# Reshaping a nanobody against a Brevundimonas Rap1a domain protein

The starting design was a 126-residue nanobody that rested its third binding loop, CDR3, against helices of its target, a Rap1a immunity protein domain-containing protein from Brevundimonas. All structures were predicted, and binding effects were computed from their interfaces rather than measured.

Target sequence: MSSLISSLIMAASLSVSSPTIALQDPVSQADRNDLECIALFALMASDPAEQVSGSVGMVYYLGRLEGRNPGTDQVRRFYTWASTYTDAEIGAMIERAAPRCGREMQTLGNTMITVGREMSQGS

Starting nanobody: EVQLLESGGGEVQPGGSLRLSCAASGFTVSDATMSWYRQAPGKQREWVSTITRDGSTSYAESVKGRFTISRDNAKNTLYLQMSSLRAEDTAVYYCAADLAKNFLEKVEMGGAGMYWGQGTLVTVKP

Predicted structure:
Amino acid sequence: MSSLISSLIMAASLSVSSPTIALQDPVSQADRNDLECIALFALMASDPAEQVSGSVGMVYYLGRLEGRNPGTDQVRRFYTWASTYTDAEIGAMIERAAPRCGREMQTLGNTMITVGREMSQGS
Amino acid sequence: EVQLLESGGGEVQPGGSLRLSCAASGFTVSDATMSWYRQAPGKQREWVSTITRDGSTSYAESVKGRFTISRDNAKNTLYLQMSSLRAEDTAVYYCAADLAKNFLEKVEMGGAGMYWGQGTLVTVKP
Repeated sequence: MSSLISSLIMAASLSVSSPTIALQDPVSQADRNDLECIALFALMASDPAEQVSGSVGMVYYLGRLEGRNPGTDQVRRFYTWASTYTDAEIGAMIERAAPRCGREMQTLGNTMITVGREMSQGS
Repeated sequence: EVQLLESGGGEVQPGGSLRLSCAASGFTVSDATMSWYRQAPGKQREWVSTITRDGSTSYAESVKGRFTISRDNAKNTLYLQMSSLRAEDTAVYYCAADLAKNFLEKVEMGGAGMYWGQGTLVTVKP
């Protein structure tokens, strides 16, 4: 019973499913989310008023990418990824991602303070 | 070589007006994103106003409605018309040019794509 079903499904499914040409590297959602934050912070780092915050955020998210993808050239990967979009598309991604990127950085900073205060108070 | 020279600063009473000028050389002002920044003593430099290559203007909330950015392409000069001046407007005002043409170029150049004048002092007497 199961061998008959397997034979029919395998032949029909493979014949109908034409290959789709990939237009760019497969990028996980986690990596895409971090790449969007890198784009935000890289733009901030180009502005003297935001240079320190931009540099800190950019390095943090590059570090997250390296942690998930050790040995990959994360800077080249970022430039390659960004080059597949127009300026308008990058701008829209940055505008959409900025609240999340900001919350993540702020939460990490607040946790450092909160945990540090708890540990120093010796309960 | 890119050079920016600010002028027009001075002392003014509250409610007064000044017009700052920034003469540019080594590039055409309409080919760059041009900005004014200011730095009060002991504070970080802050953004004041920008005019983009296509002529779109934007302002910091603290100066909106009082300051007007403009440029004269024939004189290759950027302007900041300041009105209704307040004591908190006291600062050294800097002209800045960003010659990057797109996102990737801006990221690639980083701070190296920004050019600065020496600044002109505006003092609003208390």

Numbering runs sequentially along each chain and follows no antibody scheme. In the binder's CDR3, Phe103 lay against target Ala39, Phe78 and Ile90, and its backbone hydrogen-bonded to Asp87. Binder Leu104 met target Ser83, binder Val107 met Ala42 and Tyr79, and binder Lys106 lay along Leu43 and Ser46, with a backbone hydrogen bond to the latter. At a neighboring target loop, binder Met114 and Trp116 touched Pro48, while binder Tyr37 touched Ala49 and hydrogen-bonded to Asp47.

Trial 1. With isoleucine in place of Lys106, the binder's predicted hold on the target loosened. The lysine had lain along target Leu43 and Ser46, which a shorter, branched side chain may follow less well. The variant could not be placed reliably, so its contacts were unknown.

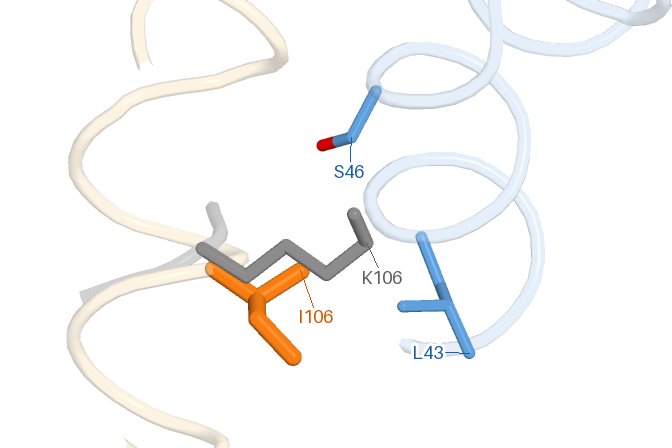
Isoleucine in place of Lys106, overlaid on the earlier pose near target Leu43 and Ser46, with the old side chain gray, the new one orange and target residues blue. The close-ups each come from a single predicted structure, whose polar contacts are dashed; only those that persist from model to model count as bonds in the text.

Trial 2. The computed effect of arginine in place of Phe103 and leucine in place of Val107 was strongly detrimental. No dependable pose emerged. A charge would probably be costly beside nonpolar target Ala39, Phe78 and Ile90, but the larger leucine might also have crowded Ala42 and Tyr79.

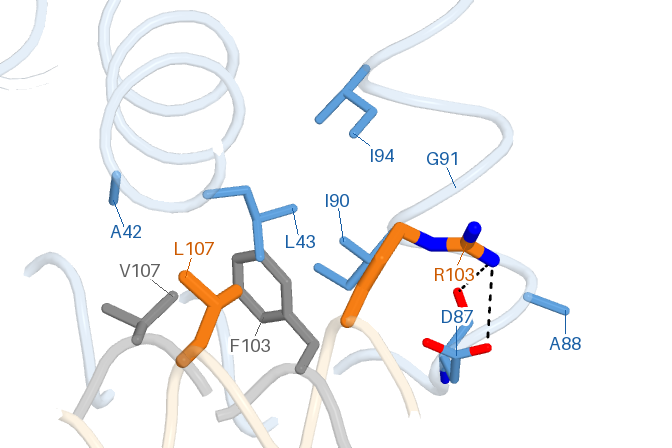
Arginine in place of Phe103 and leucine in place of Val107, with target Ala42, Leu43, Asp87 and Ile90.

Trial 3. In the variant with leucine in place of Glu108, the modelled interaction was weakened. This CDR3 glutamate had only grazed target Tyr79, and the variant's placement was uncertain, so the contacts did not explain the loss.

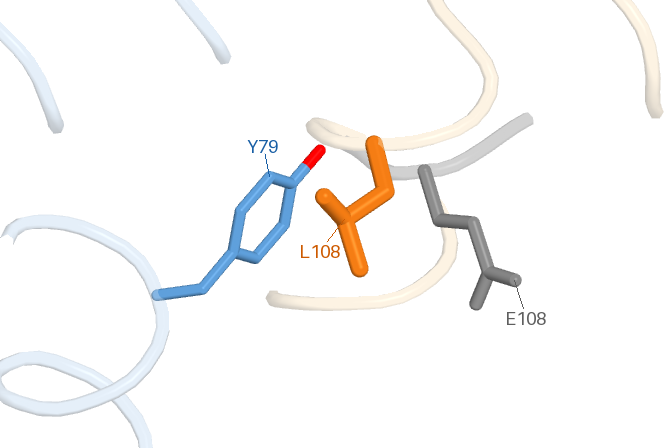
Leucine in place of Glu108, overlaid on the earlier pose beside target Tyr79.

Trial 4. With tyrosine in place of Leu104 and phenylalanine in place of Lys106, the predicted complex seemed far more loosely bound. The old residues had met target Ser83, Leu43 and Ser46. Aromatic rings may have been too bulky there, though no trustworthy pose showed this and neither change could be singled out.

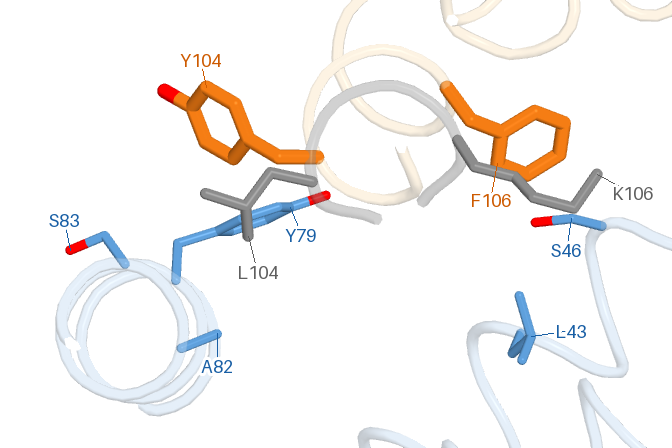
Tyrosine in place of Leu104 and phenylalanine in place of Lys106, overlaid on the earlier pose near target Leu43, Ser46, Tyr79 and Ser83.

Trial 5. Phenylalanine in place of Thr52 was predicted to reduce affinity sharply. This CDR2 threonine had no consistent contact with the target, and the variant had no reliable placement. Contacts offered no explanation, although a large ring might have disturbed the binder's own loops.

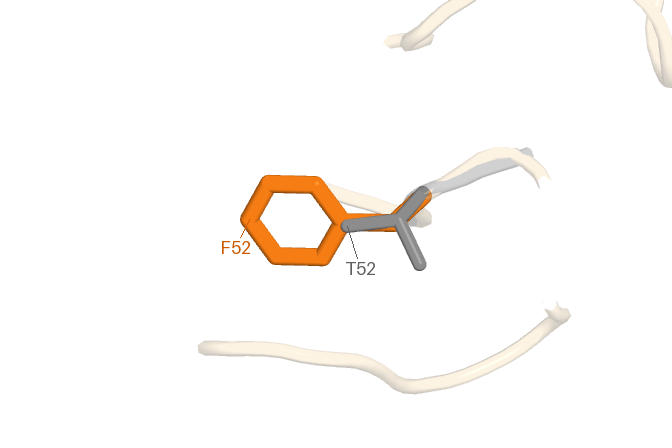
Phenylalanine in place of Thr52, overlaid on the earlier pose, with no target residue near enough to draw.

Trial 6. With tyrosine in place of Phe103, the computed affinity was higher. The residue kept its contacts with target Ala39, Phe78, Asp87 and Ile90, reached Leu8 and Leu43, and hydrogen-bonded to the backbone of Ala39. The added hydroxyl apparently found a polar partner without sacrificing the ring's nonpolar fit. This variant became the running best.

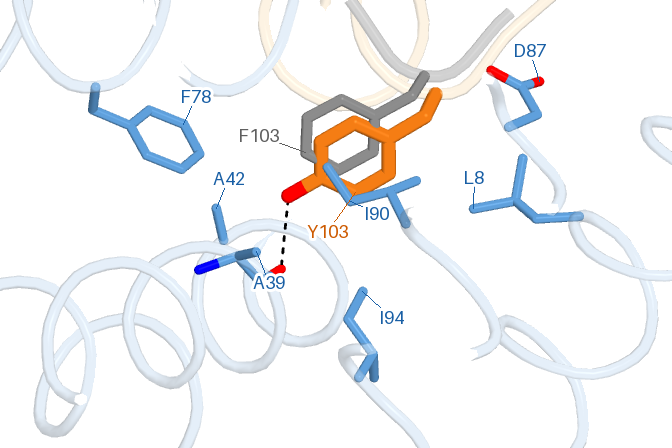
Tyrosine in place of Phe103, with the old binder overlaid on the new pose, among target Leu8, Ala39, Phe78, Asp87 and Ile90.

Trial 7. With phenylalanine in place of Glu108, the predicted hold loosened greatly relative to the running best. In that design the glutamate rested against target Tyr79. A ring could in principle suit such a neighbor, but the variant's pose was unreliable and the loss went unexplained.

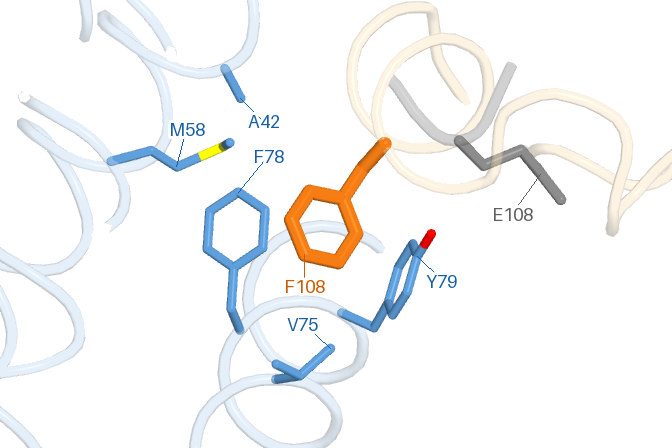
Phenylalanine in place of Glu108, with target Ala42, Met58, Val75, Phe78 and Tyr79.

Trial 8. The effect of tyrosine in place of Asn102 and leucine in place of Gly111 on modelled binding was severely detrimental. These CDR3 residues had only brushed target Asp87 and Ser46, respectively, and the variant could not be positioned with confidence. Either added bulk or the loss of glycine's flexibility could have distorted the loop.

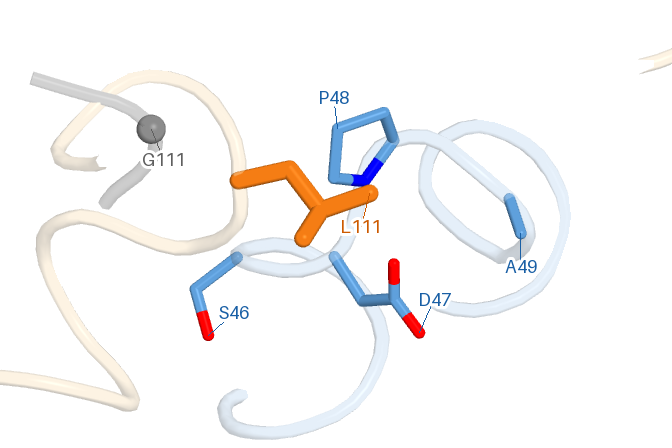
Leucine in place of Gly111, overlaid on the earlier pose near target Ser46, Asp47, Pro48 and Ala49.

Trial 9. In the variant with only tyrosine in place of Asn102, the predicted interaction was greatly weakened. Again no credible pose was found. The tyrosine was therefore enough for a large loss, perhaps because its ring fitted poorly beside target Asp87. The separate effect of leucine at binder position 111 remained unknown.

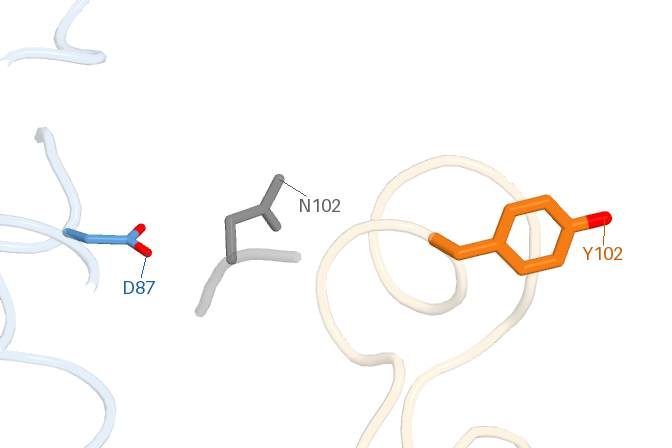
Tyrosine in place of Asn102, overlaid on the earlier pose beside target Asp87.

Trial 10. With isoleucine in place of Tyr103, the modelled complex seemed much more loosely bound. Its contacts could not be established, but isoleucine lacks both the ring that had met target Phe78 and Ile90 and the hydroxyl that had bonded to Ala39. Hydrophobicity alone appeared insufficient here.

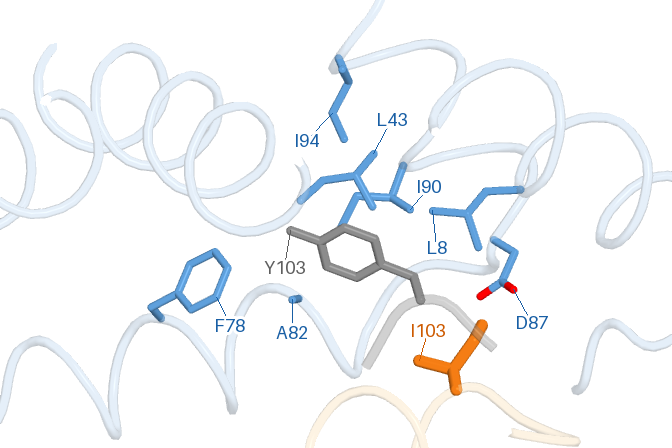
Isoleucine in place of Tyr103, overlaid on the earlier pose among target Leu43, Phe78, Asp87 and Ile90.

Trial 11. Together, lysine in place of Ser58 and arginine in place of Asn102 were predicted to enhance affinity. The old residues had scarcely reached target Ser6 and Asp87. Now Lys58, in CDR2, formed a salt bridge with target Asp47 and touched Ala49, while Arg102 formed a salt bridge with target Asp87. The pose shifted, bringing binder Trp47 against target Pro48 and Ala49 and taking binder Trp116 off Pro48. Binder Val107 traded its packing against target Tyr79 for a backbone hydrogen bond. Complementary charge probably helped, although the trial did not separate the changes. Both were carried forward with Tyr103.

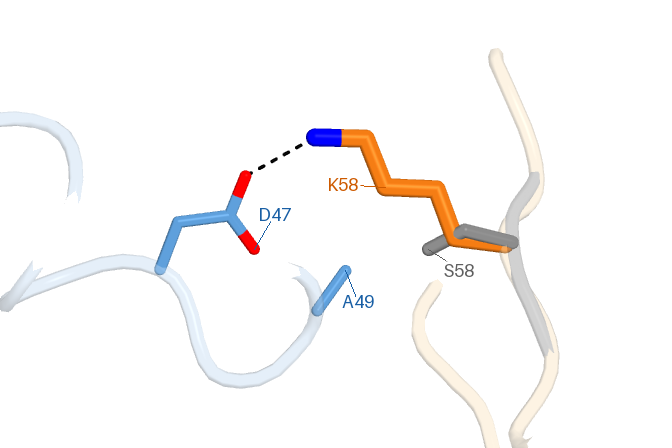
Lysine in place of Ser58, with the old binder overlaid on the new pose, beside target Asp47 and Ala49.

Trial 12. With histidine in place of Arg102 and tyrosine in place of Val107, the expected affinity was far lower. The variant's position was uncertain. Histidine, shorter and mostly uncharged, would probably forfeit the salt bridge to target Asp87, and tyrosine might not fit where valine had met target Ala42.

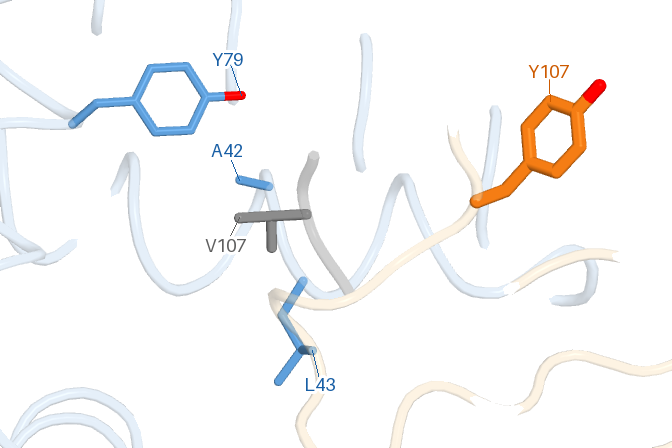
Tyrosine in place of Val107, overlaid on the earlier pose near target Ala42, Leu43 and Tyr79.

Trial 13. With phenylalanine in place of Glu108, the binder's predicted hold tightened. Whereas glutamate had only skimmed target Tyr79, the ring settled against Val75, Phe78 and Tyr79, a largely nonpolar patch. Binder Leu104 also gained contact with Tyr79, while binder Val107 lost its hydrogen bond there. The same change had fared badly in trial 7, so the pose adopted with Lys58 and Arg102 may have let the ring fit. Phe108 joined the running best.

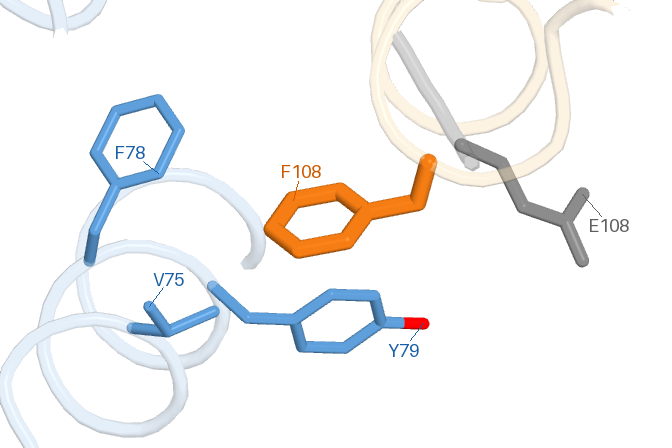
Phenylalanine in place of Glu108, with target Val75, Phe78 and Tyr79.

Trial 14. The computed effect of phenylalanine in place of Tyr103 and glutamate in place of Phe108 was strongly detrimental. Binder position 103 kept its nonpolar contacts but lost its hydrogen bonds to target Ala39 and Asp87. Position 108 gave up target Val75 and Phe78 and hardly reached Tyr79. Renewed contacts between binder Val107 and Tyr79 evidently did not compensate for this double reversion.

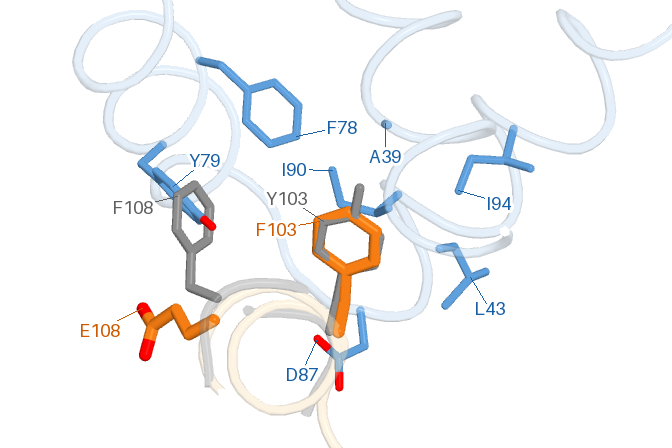
Phenylalanine in place of Tyr103 and glutamate in place of Phe108, with target Ala39, Phe78, Tyr79, Asp87 and Ile90.

Trial 15. In the variant with glutamine in place of Arg102, the modelled interaction was greatly weakened. Glutamine still lay against target Asp87 but could not form a salt bridge, which suggested that charge mattered beyond simple contact.

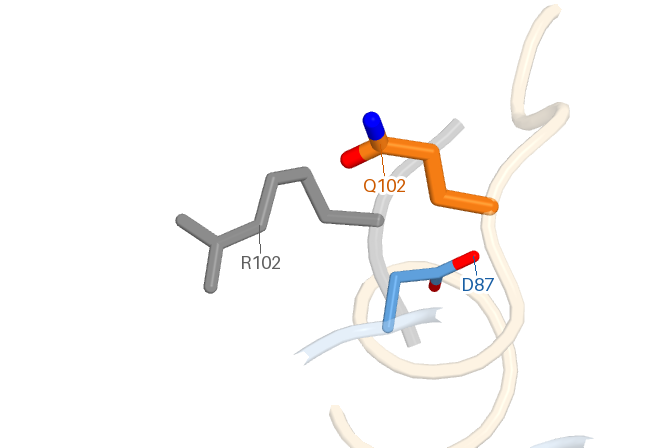
Glutamine in place of Arg102, beside target Asp87.

Trial 16. With tyrosine in place of Leu104 and glycine in place of Phe108, the predicted complex seemed far more loosely bound. No reliable arrangement was found. Glycine removed the ring that had covered target Val75, Phe78 and Tyr79, and tyrosine may have crowded Tyr79 and Ser83. Their shares of the loss were unresolved.

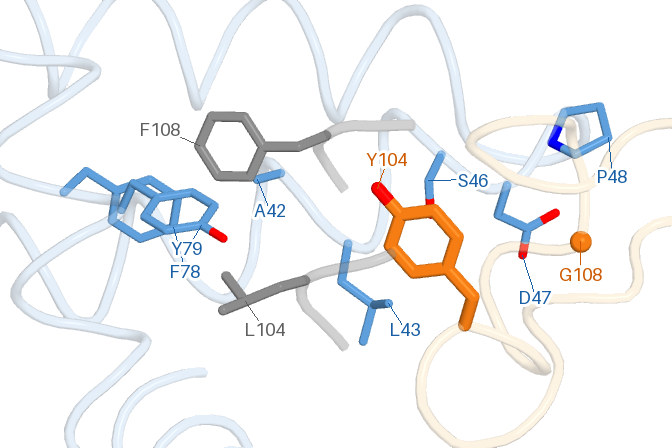
Tyrosine in place of Leu104 and glycine in place of Phe108, overlaid on the earlier pose with target Ala42, Leu43, Phe78 and Tyr79.

Trial 17. Lysine in place of Arg102 was predicted to be an affinity-reducing change. Lysine kept the charge and cost less than glutamine had, yet made only glancing contact with target Asp87. The salt bridge seemed to depend on arginine's longer reach and broad guanidinium group.

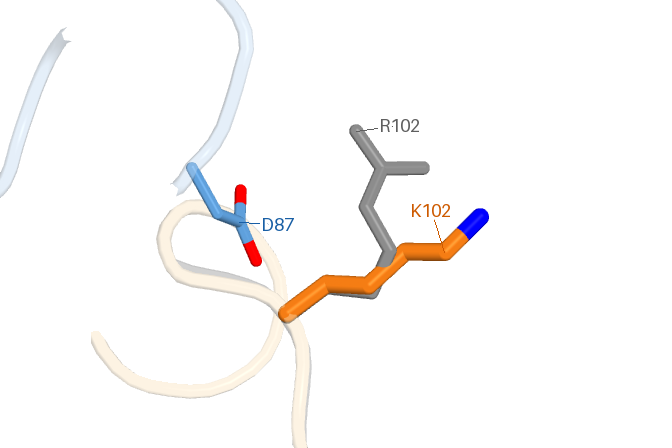
Lysine in place of Arg102, beside target Asp87.

Trial 18. With leucine in place of Arg102 and isoleucine in place of Leu104, the computed affinity was much lower. The pose was too uncertain to read. Leucine could not pair with the charge of target Asp87, and isoleucine's different branching might also have disturbed the fit against Tyr79 and Ser83.

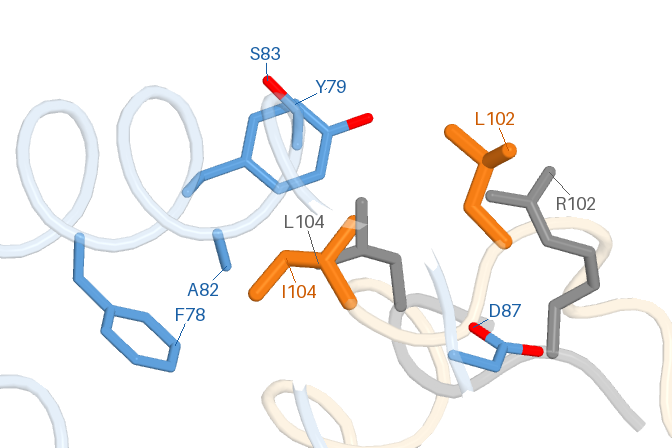
Leucine in place of Arg102 and isoleucine in place of Leu104, overlaid on the earlier pose near target Tyr79, Ser83 and Asp87.

The best design overall came from trial 13 and differed from the start by Lys58, Arg102, Tyr103 and Phe108. Its predicted binding was far better than that of the starting design, though confidence in its modelled interface was only moderate.

Final nanobody: EVQLLESGGGEVQPGGSLRLSCAASGFTVSDATMSWYRQAPGKQREWVSTITRDGSTKYAESVKGRFTISRDNAKNTLYLQMSSLRAEDTAVYYCAADLAKRYLEKVFMGGAGMYWGQGTLVTVKP

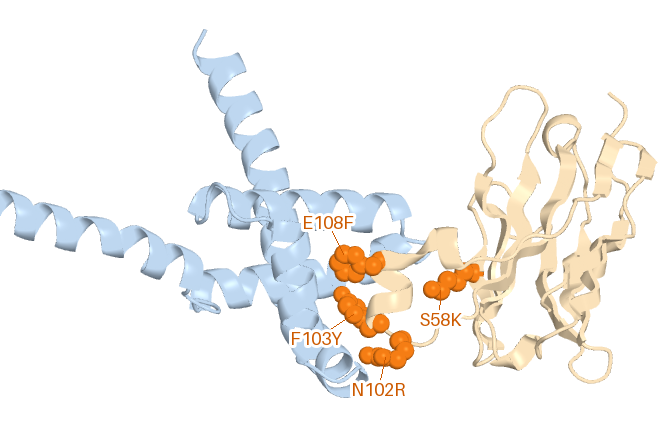
The whole final complex, with the target pale blue, the binder pale orange and the side chains that differ from the start as orange spheres.

Against this target, the predictions favored aromatic residues on the nonpolar helical surface and positive charges facing the aspartates. Binder position 103 did best as tyrosine, which met target Leu43, Phe78 and Ile90 while bonding to the backbone of Ala39. Position 102 did best as arginine, paired with target Asp87. Binder Lys58, never tested alone, paired with target Asp47, and phenylalanine at 108 covered target Val75, Phe78 and Tyr79, helping only once Lys58 and Arg102 were present. Binder Leu104, Val107 and framework Trp47 completed the interface.

The predictions disfavored every tested replacement for binder Arg102, even lysine, along with loss of the ring at 103, isoleucine at 106 and phenylalanine at 52. Leucine at 108 fared worse in the starting design. Changes at 104 and 107 appeared only in unfavorable pairs, so keeping leucine and valine there is the cautious choice.